Nanobody design against a DUF1488 domain-containing protein

The target is a DUF1488 domain-containing protein from Burkholderiaceae.

Target sequence: MNIIFPCLDDVSFEDGHAVFDAIVDGESVSCLVTESALSAASRVDHIIPKRDAFSIGQSTIFEAITRLIRTTPGVSVVLTWADLPIPSGLFS

Starting nanobody, numbered sequentially along the chain: EVQLVESGGGLVQPGRSLTLSCAASGFTSENDLFGWYRQAPGKQRELVAAILLGVAAYADSVKGRFTISRDNAKNSIYLQMNSLRPEDTALYYCARIVNYTRSSDRVWGQGTQVTVSS

The two are predicted to dock like this:
């Protein structure tokens, strides 16, 4: 499975969410990164611009989306804080 | 600084319901991650439910039975516990989760006891 993510300049920020398409084996998958996922992935304790939050948390966001695509194939993905790798102390 | 006070615990029979409340005082942000932990005698404290920006997550042991919610106007966090089982018996703590990796940075209440017994 080959997954290609866009550059930050191709990510749209709408209503507190980040929206973009990933290319999965040549097919477009719509991705929505919720405000809760941006907040958790950036790990800052205050509100910052959503583009900055995405930039800080980018590797965490893309790894989580990759995992969702591999385990739940479909034409769209919605990422929340609960889909991120939480440090082992939270729920385990 | 925030202070958390839990209430609503008690002795209930298996299969019954109970609502826990957590009153937060002091400064909170809508970006705060709040959770309910529980600790049974001889066991480690475990997270059972957490909520961030209206999105809730649960431990597998309570999924479908417990519901966490936050009322920003009342500065309160709730845990609705349905279909209670004896293994849910524990001291329940409300927490603001400041650091996802270091439990020492979490802000805790003093806890409220829930006992589920025939």
């Amino acid at each position: 499975m080959n997954i290609i993510f866009p550059c930050l300049d191709d990510v749209s920020f709408e209503d507190g969410h980040a929206v973009f398409d990933a290319i999965v084996d040549g097919e477009s998958v719509s991705c929505l990164v919720t405000e809760s996922a941006l907040s958790a992935a950036s790990r800052v304790d205050h509100i910052i611009p959503k583009r900055d939050a995405f930039s800080i948390g980018q590797s965490t966001i893309f790894e989580a989306i990759t995992r969702l695509i591999r385990t739940t194939p479909g034409v769209s993905v919605v990422l929340t804080w609960a889909d991120l790798p939480i440090p082992s102390g939270l729920f385990s | 600084e925030v202070q958390l006070v839990e209430s609503g615990g008690g002795l209930v029979q298996p299969g019954r319901s109970l609502t826990l409340s957590c009153a937060a005082s002091g400064f909170t942000s809508e970006n705060d991650l709040f959770g309910w932990y529980r600790q049974a005698p001889g066991k480690q404290r475990e997270l059972v439910a957490a909520i961030l920006l209206g999105v809730a997550a649960y431990a597998d042991s309570v999924k479908g039975r417990f519901t966490i919610s936050r009322d920003n106007a009342k500065n309160s966090i709730y845990l609705q516990m349905n279909s209670l089982r004896p293994e849910d018996t524990a001291l329940y703590y409300c927490a603001r989760i400041v650091n996802y990796t270091r439990s020492s940075d979490r802000v805790w209440g003093q806890g409220t006891q829930v006992t589920v017994s025939s």

All structures and outcomes here are computed predictions, not laboratory measurements.

1. The first round pairs Ala59Ser in CDR2 with Arg102Pro in CDR3. Ala59 rests against target Phe91, while Arg102 has no steady partner. The predicted effect is a tighter hold on the target. Ser59 keeps the Phe91 contact and Pro102 makes no lasting one, so the contacts do not explain the gain, and neither edit can take sole credit. Both are carried forward in the current lead.

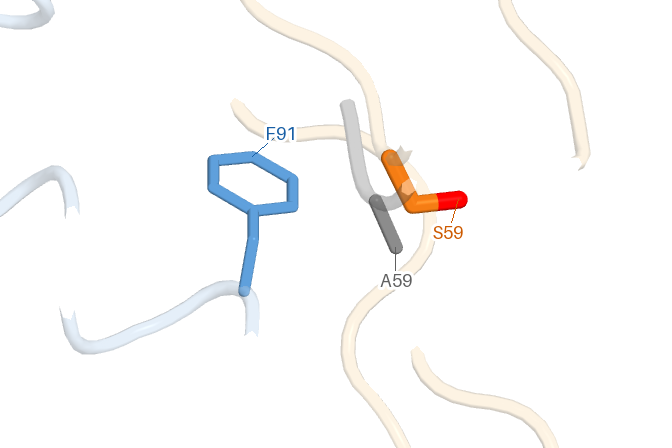
Ala59Ser beside target Phe91, with the old side chain gray, the new one orange and the target blue. The close-ups each come from a single predicted structure, whose polar contacts are dashed; the discussion ignores those that don't recur across predictions.

2. Ile51Leu alters a CDR2 residue that only grazes target Trp81. Against the current lead, it is predicted to leave binding about the same, and it is not kept. Leucine grazes Trp81 too, so exchanging these similar side chains probably changes little that the target meets.

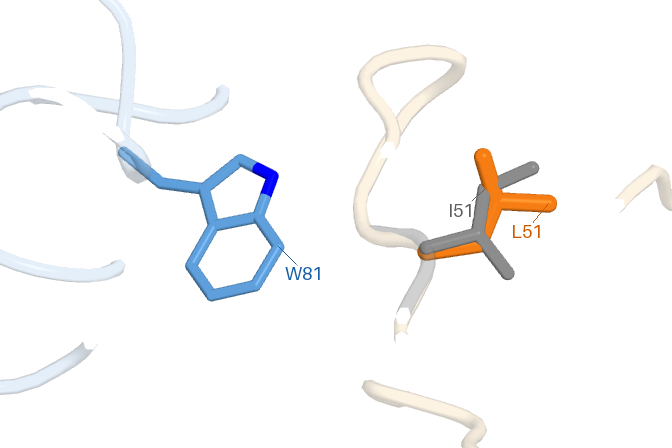
Ile51Leu beside target Trp81.

3. Val55Leu lengthens a CDR2 residue that sits against target Ser36, Thr80 and Trp81 and hydrogen-bonds to Trp81 through its own backbone. Incorporating it is expected to reduce affinity greatly, so valine stays. The variant cannot be placed reliably on the target. One possibility is that the longer side chain crowds a snug site and disturbs the backbone bond.

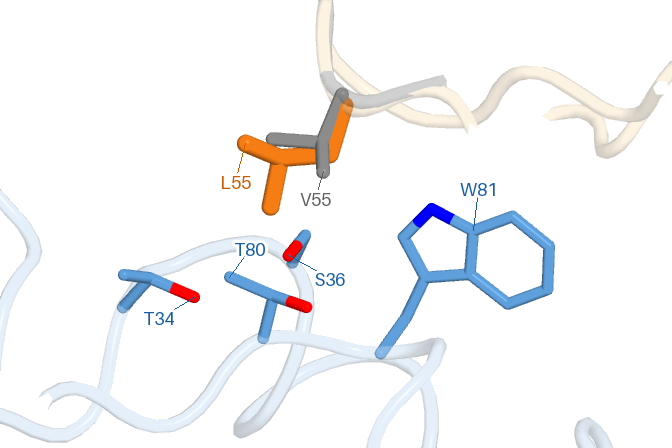
Val55Leu laid onto the earlier design's pose, with target Thr34, Ser36, Thr80 and Trp81.

4. Leu53Lys puts a positive charge in CDR2, where leucine lies against Glu35 and Ser36 of a target helix. The computed verdict is strongly detrimental, and the edit is dropped. No dependable bound arrangement emerges. Although lysine might seem a natural partner for Glu35, the site may prefer leucine's compact nonpolar surface to a flexible, charged chain.

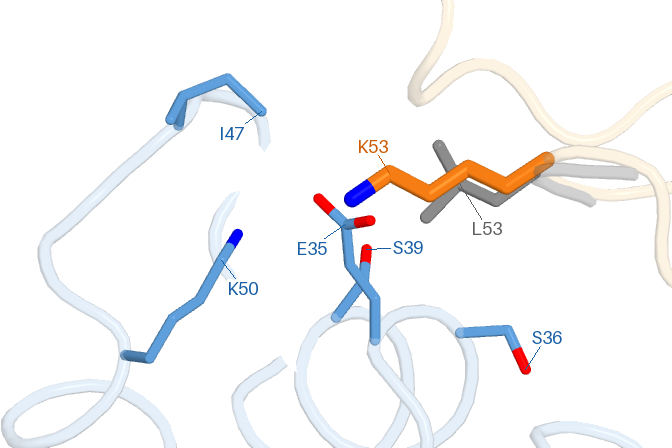
Leu53Lys laid onto the earlier design's pose, with target Glu35, Ser36, Ser39, Ile47 and Lys50.

5. Tyr100Leu removes a CDR3 aromatic ring that touches target Ala40, Ile86 and Pro87. The modelled hold becomes looser, so tyrosine stays. Leucine reaches only Pro87, and binder Ser59 also loses target Phe91. A smaller aliphatic group seems unable to span the gap between the target's helix and loop as the ring does.

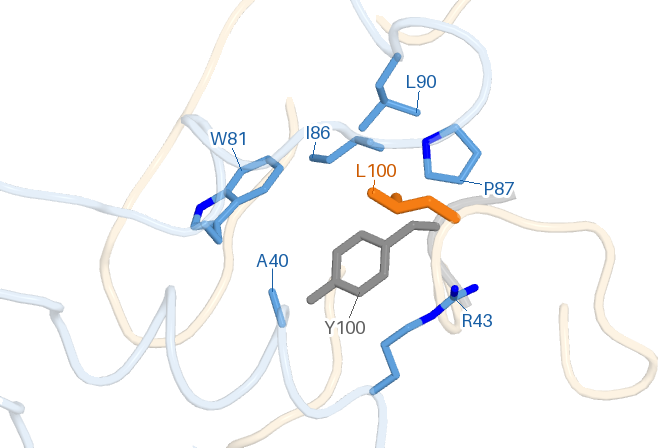
Tyr100Leu among target Ala40, Arg43, Trp81, Ile86, Pro87 and Leu90.

6. Tyr100Ile replaces the same ring, with its contacts to target Ala40, Ile86 and Pro87, by a side chain branched next to the backbone. The variant is predicted to be a far poorer binder than the current lead and is set aside. Its position on the target is uncertain. Isoleucine probably shares leucine's lack of a broad, flat face, and its branching may also strain the loop.

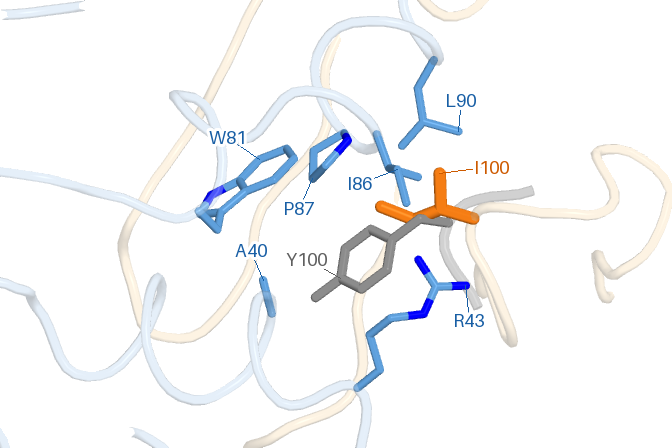
Tyr100Ile laid onto the earlier design's pose, with target Ala40, Arg43, Trp81, Ile86, Pro87 and Leu90.

7. This round combines Ser59Ala in CDR2 with Asn99Thr in CDR3. Ser59 touches target Phe91, and Asn99 just brushes target Arg43. Incorporating the pair is expected to reduce affinity, and neither is kept. Ala59 still meets Phe91, while Thr99 has no stable contact. Either edit could be responsible, so this does not establish that serine drove the gain in round 1.

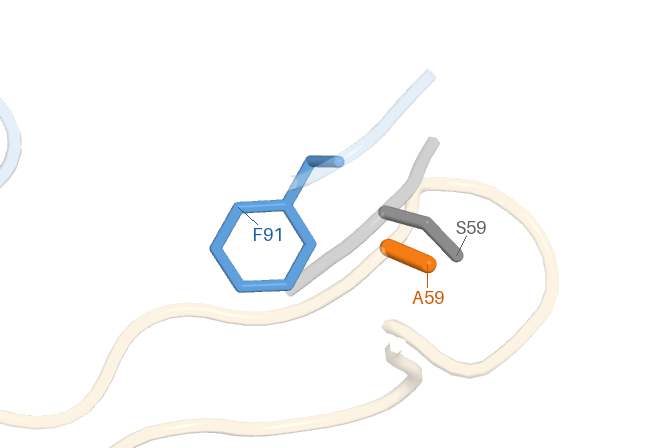
Ser59Ala beside target Phe91.

8. Ala56Ile adds bulk at a CDR2 position that makes only glancing contact with target Trp81. The predicted verdict is severely detrimental, and alanine stays. There is no trustworthy pose from which to read new contacts. Its binder neighbors Val55 and Ala57 both lean on Trp81, so a large, branched residue between them may distort that stretch.

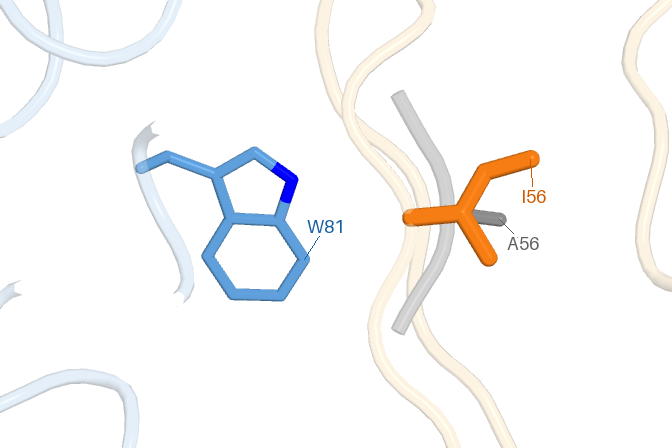
Ala56Ile laid onto the earlier design's pose, with target Trp81.

9. Ile97Ser puts a small polar residue in CDR3, where isoleucine presses against target Leu90. The predicted hold is much tighter, and the variant becomes the current lead. Ser97 hardly reaches Leu90, but binder Asn31 in CDR1 now hydrogen-bonds to target Ser39 and the Val44 backbone and rests against His46. Meanwhile binder Leu47, Leu52 and Ala57 lose contact with target Leu90, Ser36 and Phe91, respectively. Such scattered changes suggest that removing bulk lets the nanobody settle differently, engaging CDR1 at the cost of some packing.

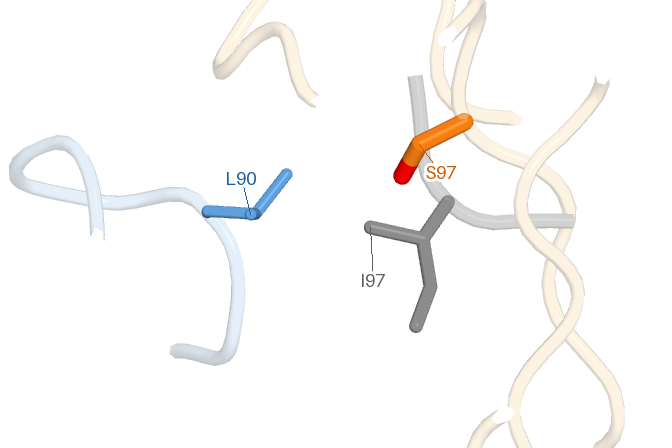
Ile97Ser beside target Leu90.

10. Leu53Phe enlarges the CDR2 residue lying against target Glu35 and Ser36. Compared with the current lead, it is predicted to give a poorer binder, so leucine stays. Phenylalanine keeps those partners and adds target Ser39, and binder Pro102 gains target Ser88, but binder Asn31 loses its packing against target His46. The ring may nudge CDR1 out of place. Together with lysine's result, this suggests a site suited to a moderately sized nonpolar group.

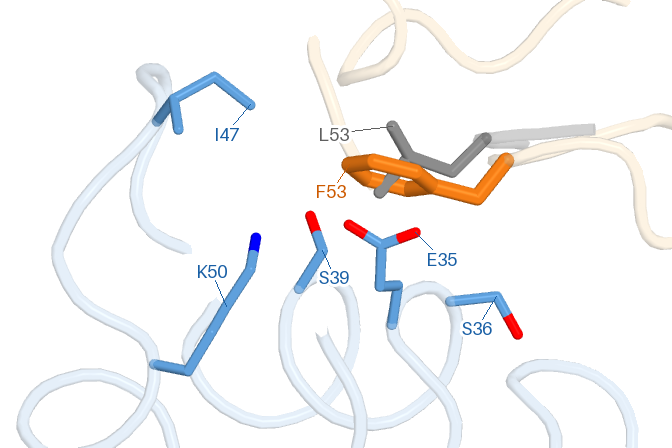
Leu53Phe with target Glu35, Ser36, Ser39, Ile47 and Lys50.

11. Asn31Thr changes a CDR1 residue that hydrogen-bonds to target Ser39 and the backbone of Val44 and His46, and lies against His46 and Ile47. Incorporating it is expected to boost affinity, and it joins the current lead. Threonine keeps the packing and bonds instead to the backbone of target Asp45. Its compact combination of hydroxyl and methyl groups probably fits this loop better, which suggests that fit can matter more than an abundance of hydrogen bonds.

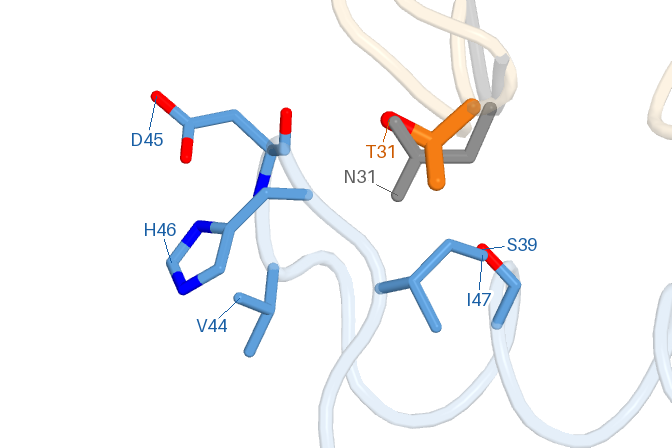
Asn31Thr with target Ser39, Val44, Asp45, His46 and Ile47.

12. Ser29His alters a CDR1 residue that hydrogen-bonds to the backbone of target Asp45. The computed verdict is essentially neutral, so serine is retained. Histidine also bonds to that backbone, and binder Leu53 picks up target Ile47. The position appears to have room for a larger polar residue without benefiting from it.

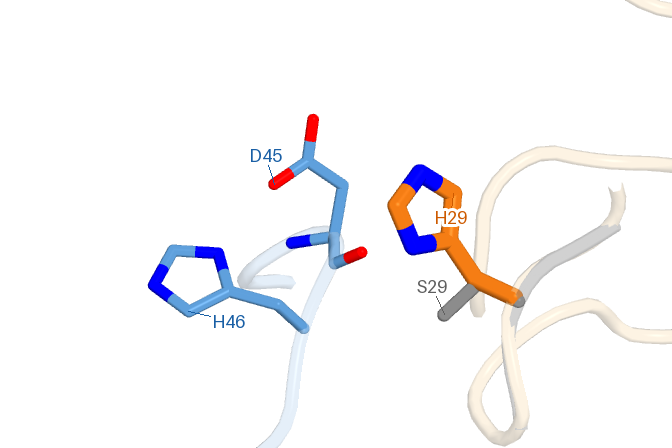
Ser29His beside target Asp45 and His46.

13. Leu33Val shortens a CDR1 side chain nestled among target Trp81, Leu90 and Phe91. The modelled hold is much looser, and the edit is discarded. Valine touches only Phe91. It is still hydrophobic, but probably lacks the reach to tie the target's helical Trp81 and its Leu90–Phe91 loop into a shared nonpolar cluster.

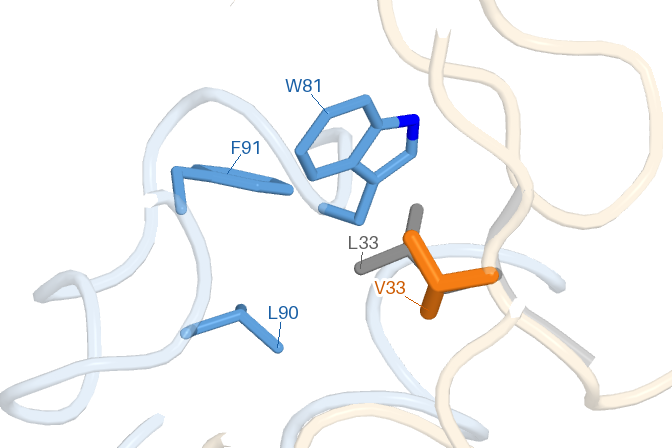
Leu33Val among target Trp81, Leu90 and Phe91.

14. Thr101Tyr places a ring in CDR3, where threonine only skims target Arg43 and Leu90. Relative to the current lead, binding is predicted to be far poorer, so threonine stays. Tyrosine lies against target Arg43 and Pro87, and binder Tyr37, Leu47 and Asn99 gain hydrogen bonds to the target backbone at Leu90, Phe91 and Arg43, respectively. However, binder Leu33 loses Phe91, and Asn99 loses its bonds to target Ser39. The added bulk seems to shift the interface, trading valuable contacts for less useful ones.

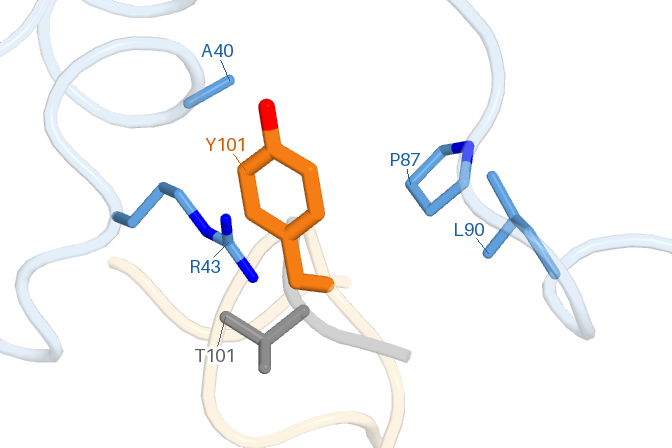
Thr101Tyr with target Ala40, Arg43, Pro87 and Leu90.

15. Thr31Leu replaces the CDR1 threonine that bonds to the backbone of target Asp45 and touches His46 and Ile47. Incorporating it is expected to cut affinity sharply, and it is not adopted. Leucine retains the packing but not the bond. Binder Ser29 also loses its bond to Asp45, while binder Asn99 and Tyr100 lose their contacts with target Arg43. Unlike asparagine or threonine, leucine has no polar side-chain group, and its bulk may push this target loop away.

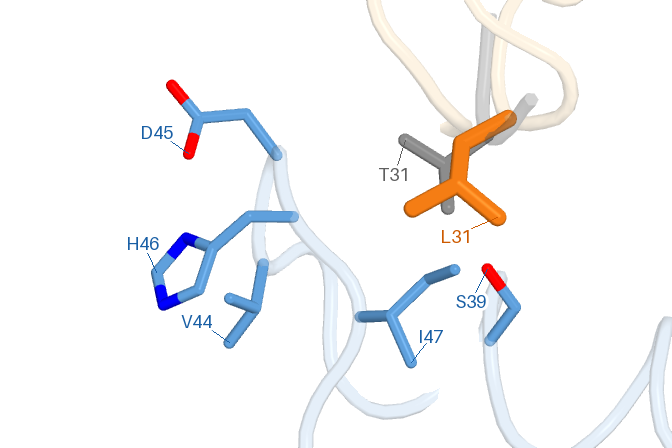
Thr31Leu with target Ser39, Val44, Asp45, His46 and Ile47.

16. Tyr100Phe removes a hydroxyl from CDR3. In the current lead, Tyr100 touches target Ala40, Trp81, Leu84, Pro85, Pro87 and Leu90, hydrogen-bonds to the backbone of Leu84 and Pro85, and bonds to Arg43 through its own backbone. The predicted verdict is little change, and tyrosine stays. Phenylalanine loses the hydrogen bonds but keeps most of the packing, exchanging Pro85 for Ile86. Alongside leucine and isoleucine, tried in an earlier lead, this suggests that the ring matters more than the hydroxyl.

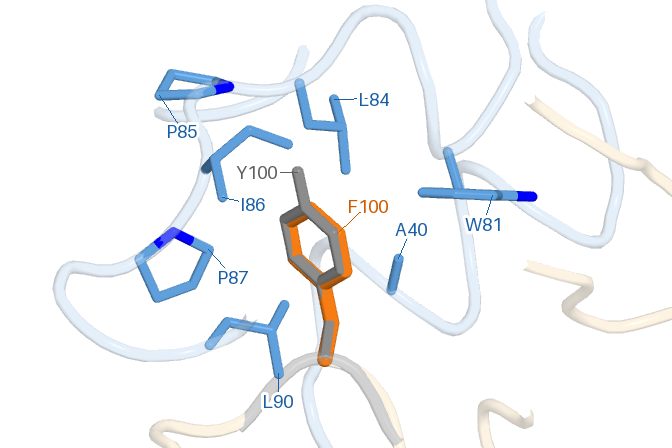
Tyr100Phe among target Ala40, Trp81, Leu84, Pro85, Ile86, Pro87 and Leu90.

The best design overall is the lead from round 11, carrying Asn31Thr, Ala59Ser, Ile97Ser and Arg102Pro. It is predicted to bind far better than the start, and its interface is modelled with confidence.

Final sequence: EVQLVESGGGLVQPGRSLTLSCAASGFTSETDLFGWYRQAPGKQRELVAAILLGVAAYSDSVKGRFTISRDNAKNSIYLQMNSLRPEDTALYYCARSVNYTPSSDRVWGQGTQVTVSS

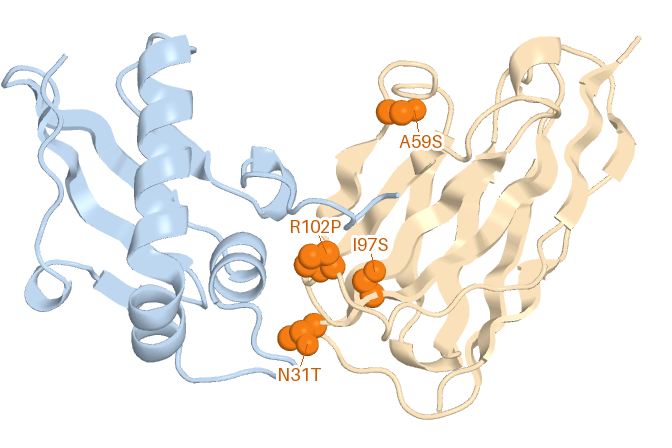
The final complex, with the target pale blue, the binder pale orange and the side chains that differ from the start as orange spheres.

The predictions favor a binder that closely covers target Trp81, Leu90 and Phe91. That calls for leucine's reach at binder position 33 and an aromatic ring at 100, where tyrosine and phenylalanine both serve. In the final model, framework Tyr37 and Leu47 also meet Phe91, while CDR2 gathers around Trp81 and the target helix bearing Ser36. There the favored binder residues are a mid-sized nonpolar leucine at 53, a compact valine at 55 and a small alanine at 56.

Around target Ser39 and the Arg43–Ile47 loop, the predictions favor small polar residues that hydrogen-bond to backbone. Threonine is the best tried at binder position 31, accompanied by Ser29 and Asn99. Elsewhere in CDR3, serine is favored over isoleucine at 97. Binder Pro102 and Arg106 line the target's terminal loop, though no round isolates their contributions.

The predictions argue against extra bulk at binder positions 53, 55, 56 and 101, lysine at 53, leucine at 31, a shorter side chain at 33 and aliphatic replacements at 100. On this target, added contacts appear worthwhile only if the nonpolar cluster and the polar loop both stay properly engaged.